Side chain replacements in a minibinder for a YbaB/EbfC family protein

The starting design was a helical minibinder of 88 residues, modelled against a YbaB/EbfC DNA-binding family protein from Micromonosporaceae. Its first three helices lay against a helical stretch near the target's amino terminus, and its second helix also reached a helical segment much later in the target chain.

Target sequence: MFDDEPADALGRIDRWEEAIRRRAEQAQALARRTEGLSATARSRDRLVEVTVGREGQIEDLRLAEGIRHQPAATTAREILATLRLAKADLVRQFDEATAATVGVDTETGRALMQSVRNRLGPVDDQQPADPSGGQ

Starting binder sequence: STTRRRVLKVVSIVAEAARNAPDEIVKAALPPEMIRGYAELVLANGDGDREAEELLLSFVDSHARFDRGELTGDEYLDRLDEIIRRLR

Predicted structure:
Amino acid sequence: MFDDEPADALGRIDRWEEAIRRRAEQAQALARRTEGLSATARSRDRLVEVTVGREGQIEDLRLAEGIRHQPAATTAREILATLRLAKADLVRQFDEATAATVGVDTETGRALMQSVRNRLGPVDDQQPADPSGGQ
Amino acid sequence: STTRRRVLKVVSIVAEAARNAPDEIVKAALPPEMIRGYAELVLANGDGDREAEELLLSFVDSHARFDRGELTGDEYLDRLDEIIRRLR
């Protein structure tokens, strides 16, 4: 790449500024599209229900009376598992919103969704290789 | 100066997005590498406006700190607003 003459450099700066402007507008469009977005998940036995808001924060936690018939540690584990399911559903809803605003198959859309997944999903949502199936 | 006008425009654009979108959406749309790359290109082609160049570097640093969670969204906006005031 040996064509970085001053005129080319100014053109590259202009394109970079336009890319920043476009991404800033996309952030605001996604923010408007996702306003009020939430996800609700339930445990299989329906004893735990978790609702998360747009940023992944818990907005509601419902526990059915049946939790009184199990150890508290079991309820705690089910809450965390249900929260993970709600966040995964929120990521899917963000994927739909991104598709509707910027397109998921664009470089910009892929970068946005990768960053959303990194920040909303658990660190270990990439399952380690199963010992029986991989290393 | 041309550098000053460019930096004022970009910082204003980012501040508006930070004002109107959740922190995590802003961070996703505008990774620190993108802001740093812009700054490097501008500085390599600068017009000698040292204050504008120093404010551009302050913007890069503030954005990286915001991305790392070292600044809240409100603290980040306060820093960008000061940069804008000094560029005007």
């Amino acid at each position: 790449m040996f064509d970085d003459e001053p005129a080319d450099a100014l053109g590259r700066i202009d394109r970079w500024e336009e890319a920043i402007r476009r991404r800033a507008e996309q952030a605001q469009a996604l923010a408007r599209r996702t306003e009020g977005l939430s996800a609700t998940a339930r445990s299989r036995d329906r004893l735990v229900e978790v609702t998360v808001g747009r940023e992944g924060q818990i907005e509601d936690l419902r526990l059915a009376e049946g939790i009184r018939h199990q150890p508290a540690a079991t309820t705690a584990r089910e809450i965390l598992a249900t929260l993970r399911l709600a966040k995964a559903d929120l990521v899917r809803q963000f994927d739909e919103a991104t598709a509707a605003t910027v397109g998921v198959d664009t470089e910009t859309g892929r970068a946005l969704m990768q960053s959303v997944r990194n920040r909303l999903g658990p660190v270990d949502d990439q399952q380690p290789a199963d010992p029986s199936g991989g290393q | 100066s041309t550098t000053r006008r460019r930096v004022l425009k970009v910082v204003s654009i980012v501040a508006e997005a930070a004002r109107n979108a959740p922190d995590e959406i802003v961070k996703a749309a505008l990774p620190p590498e993108m802001i740093r790359g812009y700054a490097e290109l501008v500085l390599a082609n600068g017009d000698g406006d040292r204050e504008a160049e120093e404010l551009l570097l302050s913007f890069v640093d503030s954005h990286a700190r915001f991305d790392r969670g070292e600044l809240t969204g409100d603290e980040y906006l306060d820093r960008l607003d000061e940069i804008i005031r000094r560029l005007r």

All structures here were computed, and every effect on binding was judged from a modelled interface, with nothing measured.

On binder helix 1, Arg6 formed salt bridges with target Asp14 and Glu17, Val10 touched target Glu17 and Ile20, and Ile13 lay against target Arg21. On helix 2, Glu24 paired with target Arg119, Ile25 covered target Ala27, Leu30 and Ala31, and Ala28 met target Leu112. Helix 3 laid Met34, Tyr38, Leu41 and Val42 along the target surface from Arg12 to Arg23. Each step below altered the running best binder, initially this design.

Step 1 introduced p.Ser12Thr, predicted to be a neutral change. Threonine keeps serine's hydroxyl and adds a methyl group, but neither residue made steady contact with the target from this spot on helix 1. The replacement was not kept.

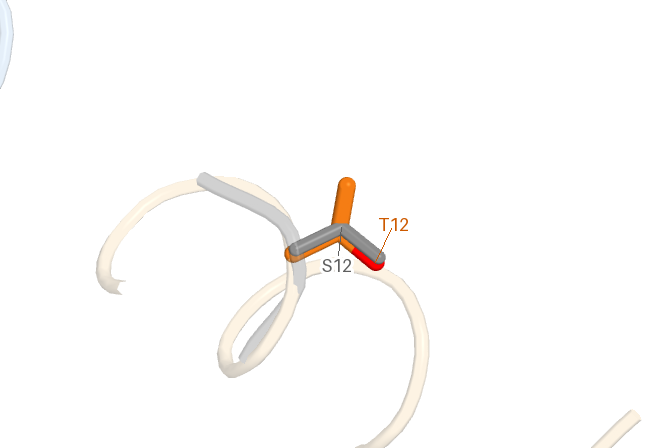
Binder p.Ser12Thr, with the old side chain gray and the new one orange; target residues, blue in the close-ups, are too distant to appear here. Here and below, any dashes link polar atoms that lie close in one sampled model; a bond that most other predictions lack is treated as absent in the text.

In step 2, the binder carrying p.Tyr38Trp was computed to bind comparably to the running best. Like tyrosine, tryptophan rested against target Trp16, Glu17 and Ile20 and hydrogen bonded to Glu17, while binder Leu41 lost touch with target Arg12. Both residues combine an aromatic face with a hydrogen bond donor, which may explain their equivalence. Tyrosine stayed.

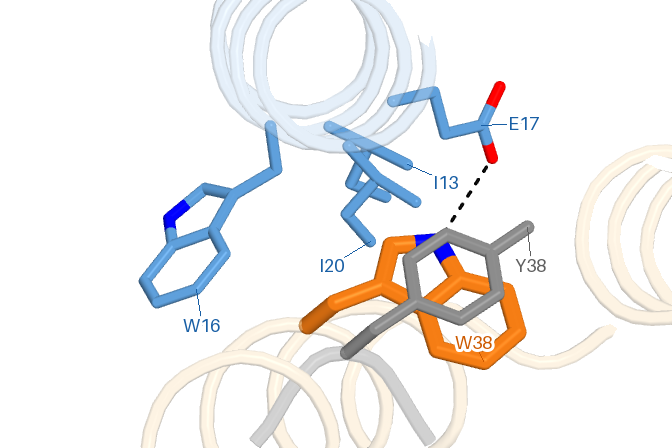
Binder p.Tyr38Trp with target Ile13, Trp16, Glu17 and Ile20.

In step 3, p.Met34Ile with p.Leu41Val produced predicted binding equivalent to that of the running best. Binder Met34 had touched target Ala19, Ile20 and Arg23 and made a backbone hydrogen bond to Trp16; the shorter isoleucine only leaned on Trp16 and Arg23. Binder Val41 kept leucine's contacts with target Arg12 and Ile13 and added Trp16. Nearby, binder Ile35 reached target Ile20, and binder Tyr38 lost its hydrogen bond. Gains and losses may have balanced along helix 3, and neither replacement was retained.

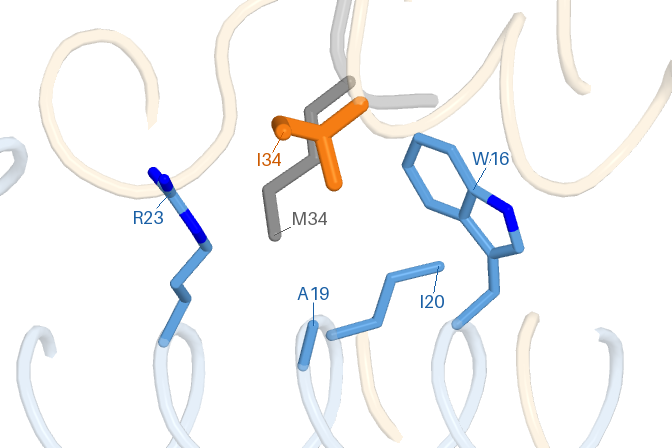
Binder p.Met34Ile with target Trp16, Ala19, Ile20 and Arg23.

Relative to the running best, p.Leu41Phe in step 4 seemed to leave modelled complex formation unaffected. The ring still touched target Arg12 but exchanged target Ile13 for Trp16. This position apparently accepted nonpolar side chains of several sizes, and leucine remained.

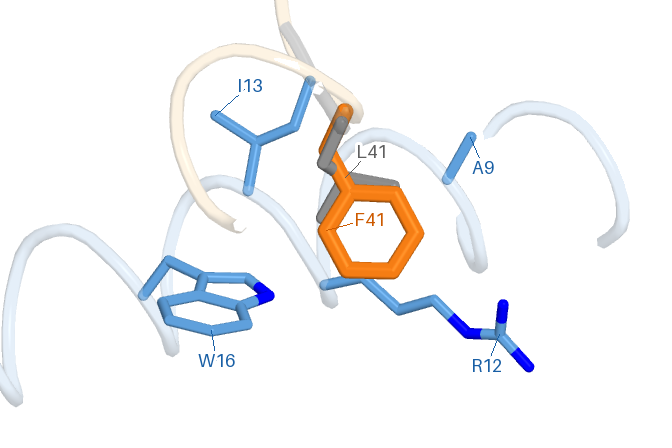
Binder p.Leu41Phe with target Ala9, Arg12, Ile13 and Trp16.

Step 5 combined p.Glu16Asp with p.Tyr38Trp, and the prediction was probably a neutral change. Binder Glu16 had only grazed target Gln28, whereas aspartate hydrogen bonded to it. However, binder Asn20 lost its own hydrogen bond to Gln28, so one partner essentially replaced another. Binder Trp38 again reproduced the contacts of tyrosine. The pair was set aside.

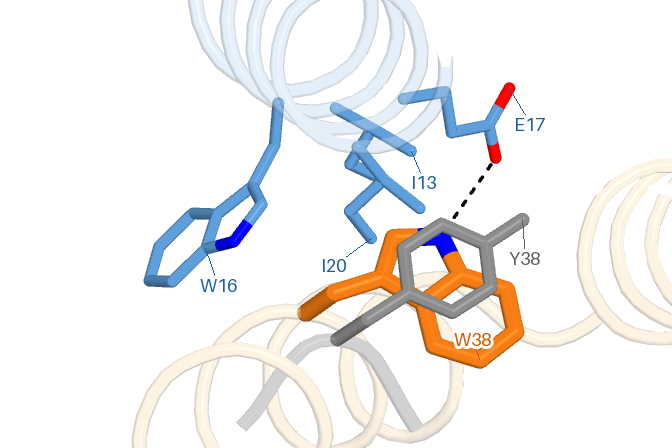
Binder p.Tyr38Trp, from the pair with p.Glu16Asp, beside target Ile13, Trp16, Glu17 and Ile20.

Computationally, the step 6 binder carrying p.Glu16Ala and p.Tyr38Trp bound about as well as the running best. Binder Ala16 just brushed target Gln28, as glutamate had, and Trp38 behaved as before. Since the acid could be shortened or removed with little effect, binder position 16 appeared peripheral. The running best was unchanged.

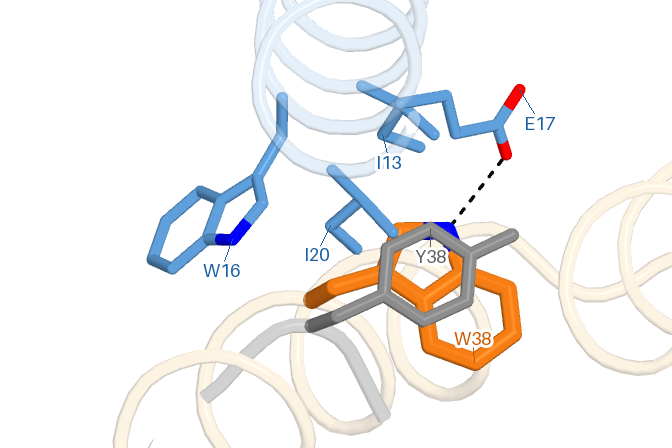
Binder p.Tyr38Trp, from the pair with p.Glu16Ala, beside target Ile13, Trp16, Glu17 and Ile20.

In step 7, p.Ile13Leu with p.Leu30Ile gave much the same predicted binding as the running best. Binder Leu13 lay against target Arg21 as isoleucine had. In the loop after helix 2, binder position 30 shifted from target Ile20 to Arg23 and Ala24. These isomer swaps preserved size and nonpolar character, which plausibly made them easy to accommodate. Neither was carried forward.

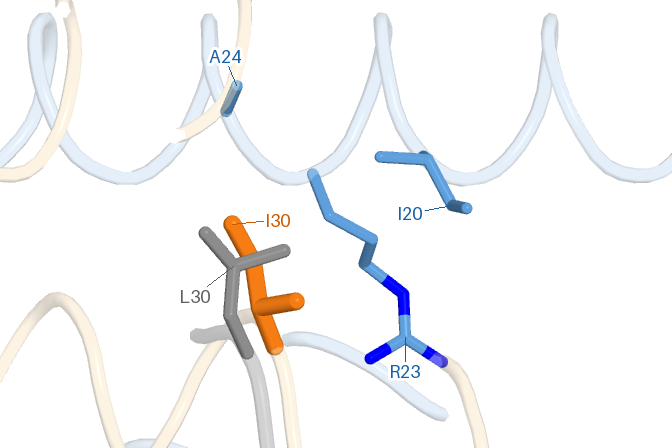
Binder p.Leu30Ile with target Ile20, Arg23 and Ala24.

Step 8 made p.Glu54Arg, which appeared to have no real effect on computed complex formation relative to the running best. This reversed a charge on binder helix 4, but neither side chain had a steady partner on the target. The starting design remained the running best.

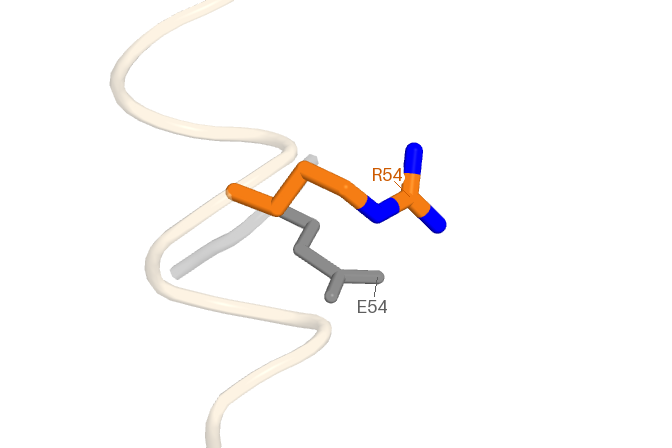
Binder p.Glu54Arg, with no target residue near enough to be drawn.

Step 9 joined p.Lys27Phe and p.Ala29Pro, and the prediction was probably a better binder. Binder Lys27 had lain against target Arg119, while phenylalanine only skimmed target Ala27. Binder Pro29 preserved alanine's packing and backbone hydrogen bond with target Arg23 and extended to Gln26, Ala27 and Thr108. Binder Asp23 gained a salt bridge to target Arg54, though it also approached the like charge of Glu55, and binder Ile25 lost some packing. Either the broader proline contact or the removal of a positive charge beside Arg119 could have helped; this step alone could not separate them. The pair became the running best.

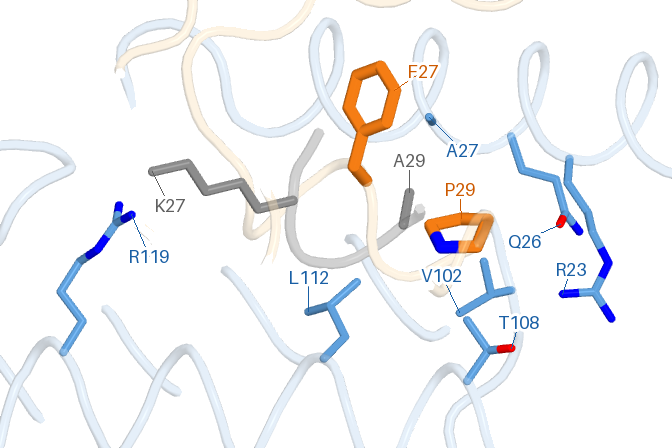
Binder p.Lys27Phe and p.Ala29Pro with target residues including Arg23, Gln26, Ala27, Thr108 and Arg119.

In step 10, the binder carrying p.Arg6Gln was computed to bind less favorably than the running best. Glutamine still touched target Ile13, but the salt bridges to target Asp14 and Glu17 disappeared. Farther away, binder Asp23 lost its pairing with target Arg54 and binder Ile25 regained packing. The likeliest reading was that this acidic patch favored a long, positively charged partner, which a neutral amide could not replace. Arginine was retained.

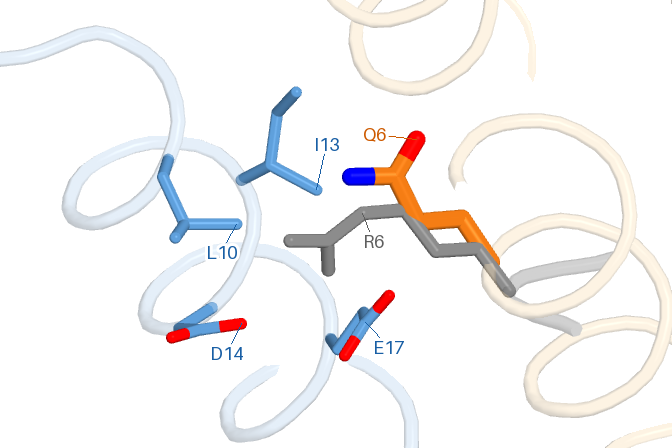
Binder p.Arg6Gln with target Leu10, Ile13, Asp14 and Glu17.

In step 11, p.Ile13Trp with p.Gly37Met produced looser predicted binding than the running best. Binder Trp13 kept the contact with target Arg21 and added Glu17, and binder Met37 settled against target Trp16, which glycine had scarcely reached. The extra contacts did not explain the decline. Added bulk may have disturbed the fit, but neither replacement could be singled out, and both were dropped.

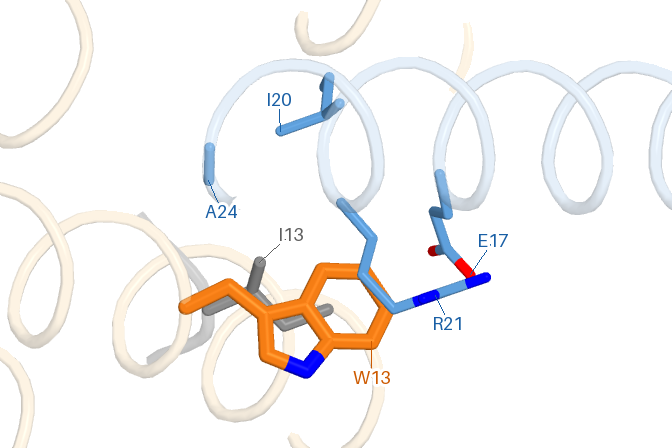
Binder p.Ile13Trp with target Glu17, Ile20, Arg21 and Ala24.

Relative to the running best, p.Ile13Thr in step 12 seemed to disfavor complex formation in the model. Threonine still touched target Arg21, but binder Lys9 lost a salt bridge to target Glu17. Threonine is branched like isoleucine, yet smaller and polar, so it probably covered the hydrocarbon part of the arginine less well. With leucine tolerated in step 7, this suggested a preference for a medium aliphatic side chain. Isoleucine stayed.

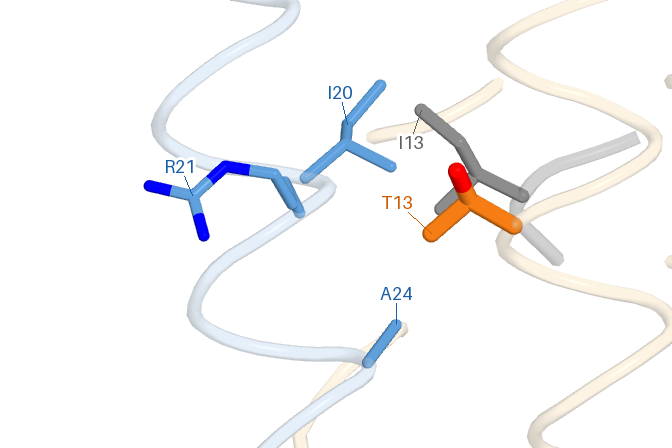
Binder p.Ile13Thr with target Ile20, Arg21 and Ala24.

Step 13 applied p.Pro29Ala, predicted to give a better binder. The restored alanine kept the packing and backbone hydrogen bond with target Arg23 and gave up proline's other contacts. Binder Glu24 gained contact with target Leu112 and a hydrogen bond to Ser115, while binder Asp23 moved away from target Arg54 and Glu55. Alanine suits a helix better than proline, which may have let helix 2 seat more comfortably.

This new running best differed from the start only by p.Lys27Phe, so that replacement was favorable without the proline. Because phenylalanine had made so little contact, relief of repulsion between the old lysine and target Arg119 was a plausible, unproven explanation.

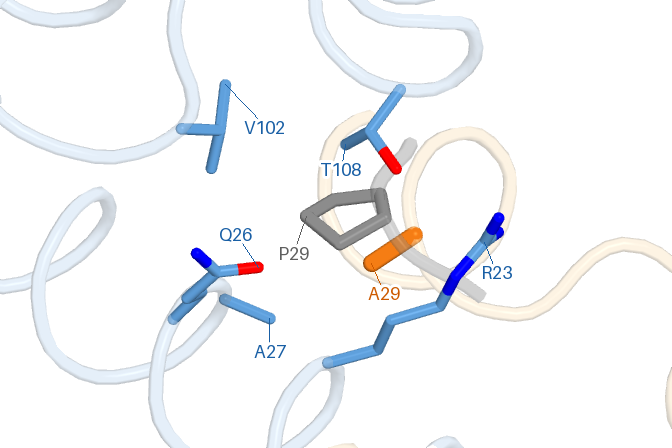
Binder p.Pro29Ala with target Arg23, Gln26, Ala27, Val102 and Thr108.

Computationally, the step 14 binder carrying p.Ile25Thr and p.Leu41Glu bound unfavorably compared with the running best. Binder Ile25 had spanned target Ala27, Leu30 and Ala31, but threonine reached only Ala27, and neighboring binder Glu24 lost its contact with target Leu112 and its hydrogen bond to Ser115. Binder Glu41 kept leucine's partners, added target Trp16 and formed a salt bridge with target Arg12. Both replacements put polar groups on largely nonpolar surfaces, and the salt bridge apparently did not compensate. Their separate effects were unknown, and neither was kept.

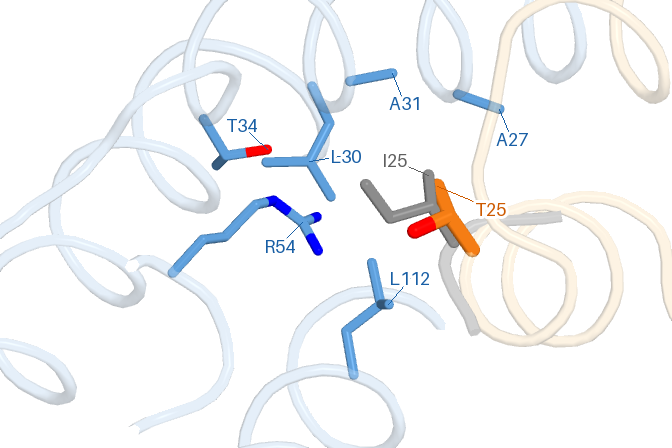
Binder p.Ile25Thr with target residues including Ala27, Leu30, Ala31 and Leu112.

In step 15, p.Ala28Tyr with p.Tyr38Lys led to weaker predicted binding than the running best. Binder Tyr28 kept alanine's contacts with target Ala111 and Leu112, reached Ser115 and made a backbone hydrogen bond to Thr108, but binder Ala29 no longer rested on target Arg23. Binder Lys38 touched target Arg12 and Trp16, abandoning Ile20 and the hydrogen bond to Glu17. Loss of the aromatic face at position 38, crowding at position 28, or both could have been responsible. The pair was discarded.

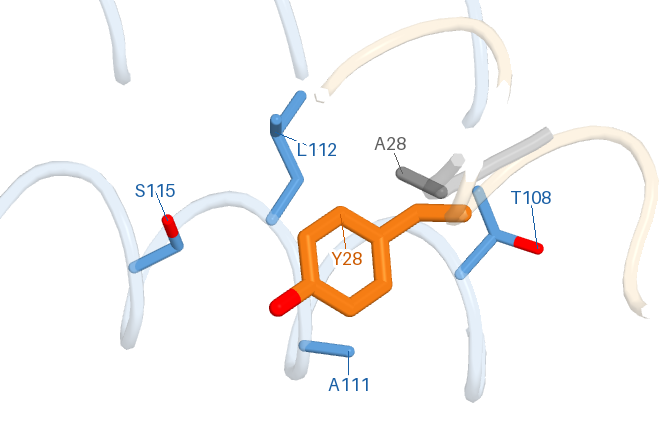
Binder p.Ala28Tyr with target Thr108, Ala111, Leu112 and Ser115.

Relative to the running best, p.Glu24Asp with p.Leu30Phe in step 16 seemed to favor modelled complex formation. Binder Asp24 gave up glutamate's hydrogen bond to target Ser115 but formed salt bridges with both Arg54 and Arg119, despite sitting near target Glu55. Binder Phe30 kept leucine's contacts with target Ile20 and Ala24 and added Arg23. Binder Ile25 also reached target Leu112, while binder Ala17 and Asn20 let go of target Gln28. The shorter acid may have fitted better between the arginines, and the ring may have covered the target helix more fully, but neither was tested alone. Both were carried forward.

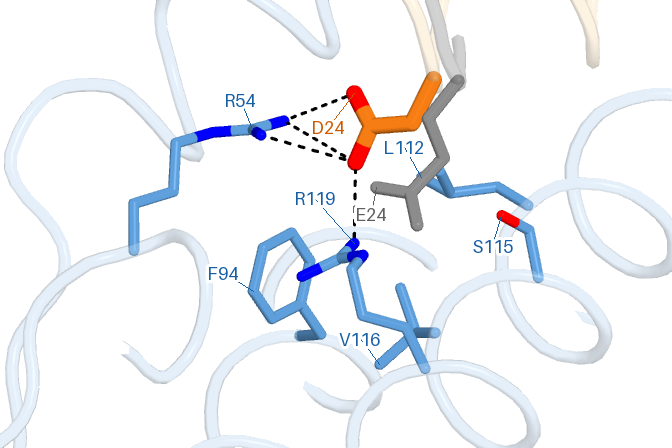
Binder p.Glu24Asp with target residues including Arg54, Leu112, Ser115 and Arg119.

That design was the best overall, differing from the start by p.Glu24Asp, p.Lys27Phe and p.Leu30Phe. It was predicted to bind far better than the starting design, and its interface was modelled with confidence.

Final binder sequence: STTRRRVLKVVSIVAEAARNAPDDIVFAAFPPEMIRGYAELVLANGDGDREAEELLLSFVDSHARFDRGELTGDEYLDRLDEIIRRLR

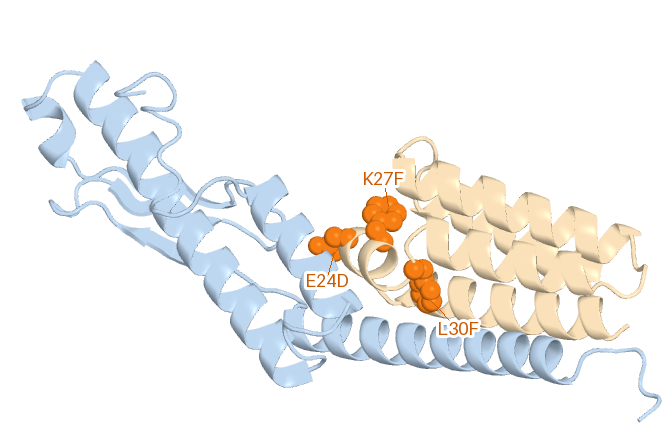
The final complex, with the target pale blue, the binder pale orange and the side chains that differ from the start as orange spheres.

For this target, the predictions favored matching charges at both ends of a largely nonpolar interface. At one end, binder Arg6 faced target Asp14 and Glu17, with binder Lys9 also pairing with Glu17. At the other, an acid at binder position 24 met target Arg54 and Arg119, and phenylalanine was preferred to lysine at nearby position 27. Between them, the favored binder had medium aliphatic side chains at positions 13 and 25, alanines at 28 and 29, phenylalanine at 30, and tyrosine at 38 over target Trp16, Glu17 and Ile20, where tryptophan did equally well. Binder positions 34 and 41 tolerated other nonpolar residues, while 12, 16 and 54 mattered little.

The predictions argued against neutralizing binder Arg6, placing threonine at position 13 or putting proline at 29. With less certainty, because they were tested only in pairs, they also discouraged bulk at binder positions 13, 28 and 37, and polar or charged aliphatic side chains at 25, 38 and 41.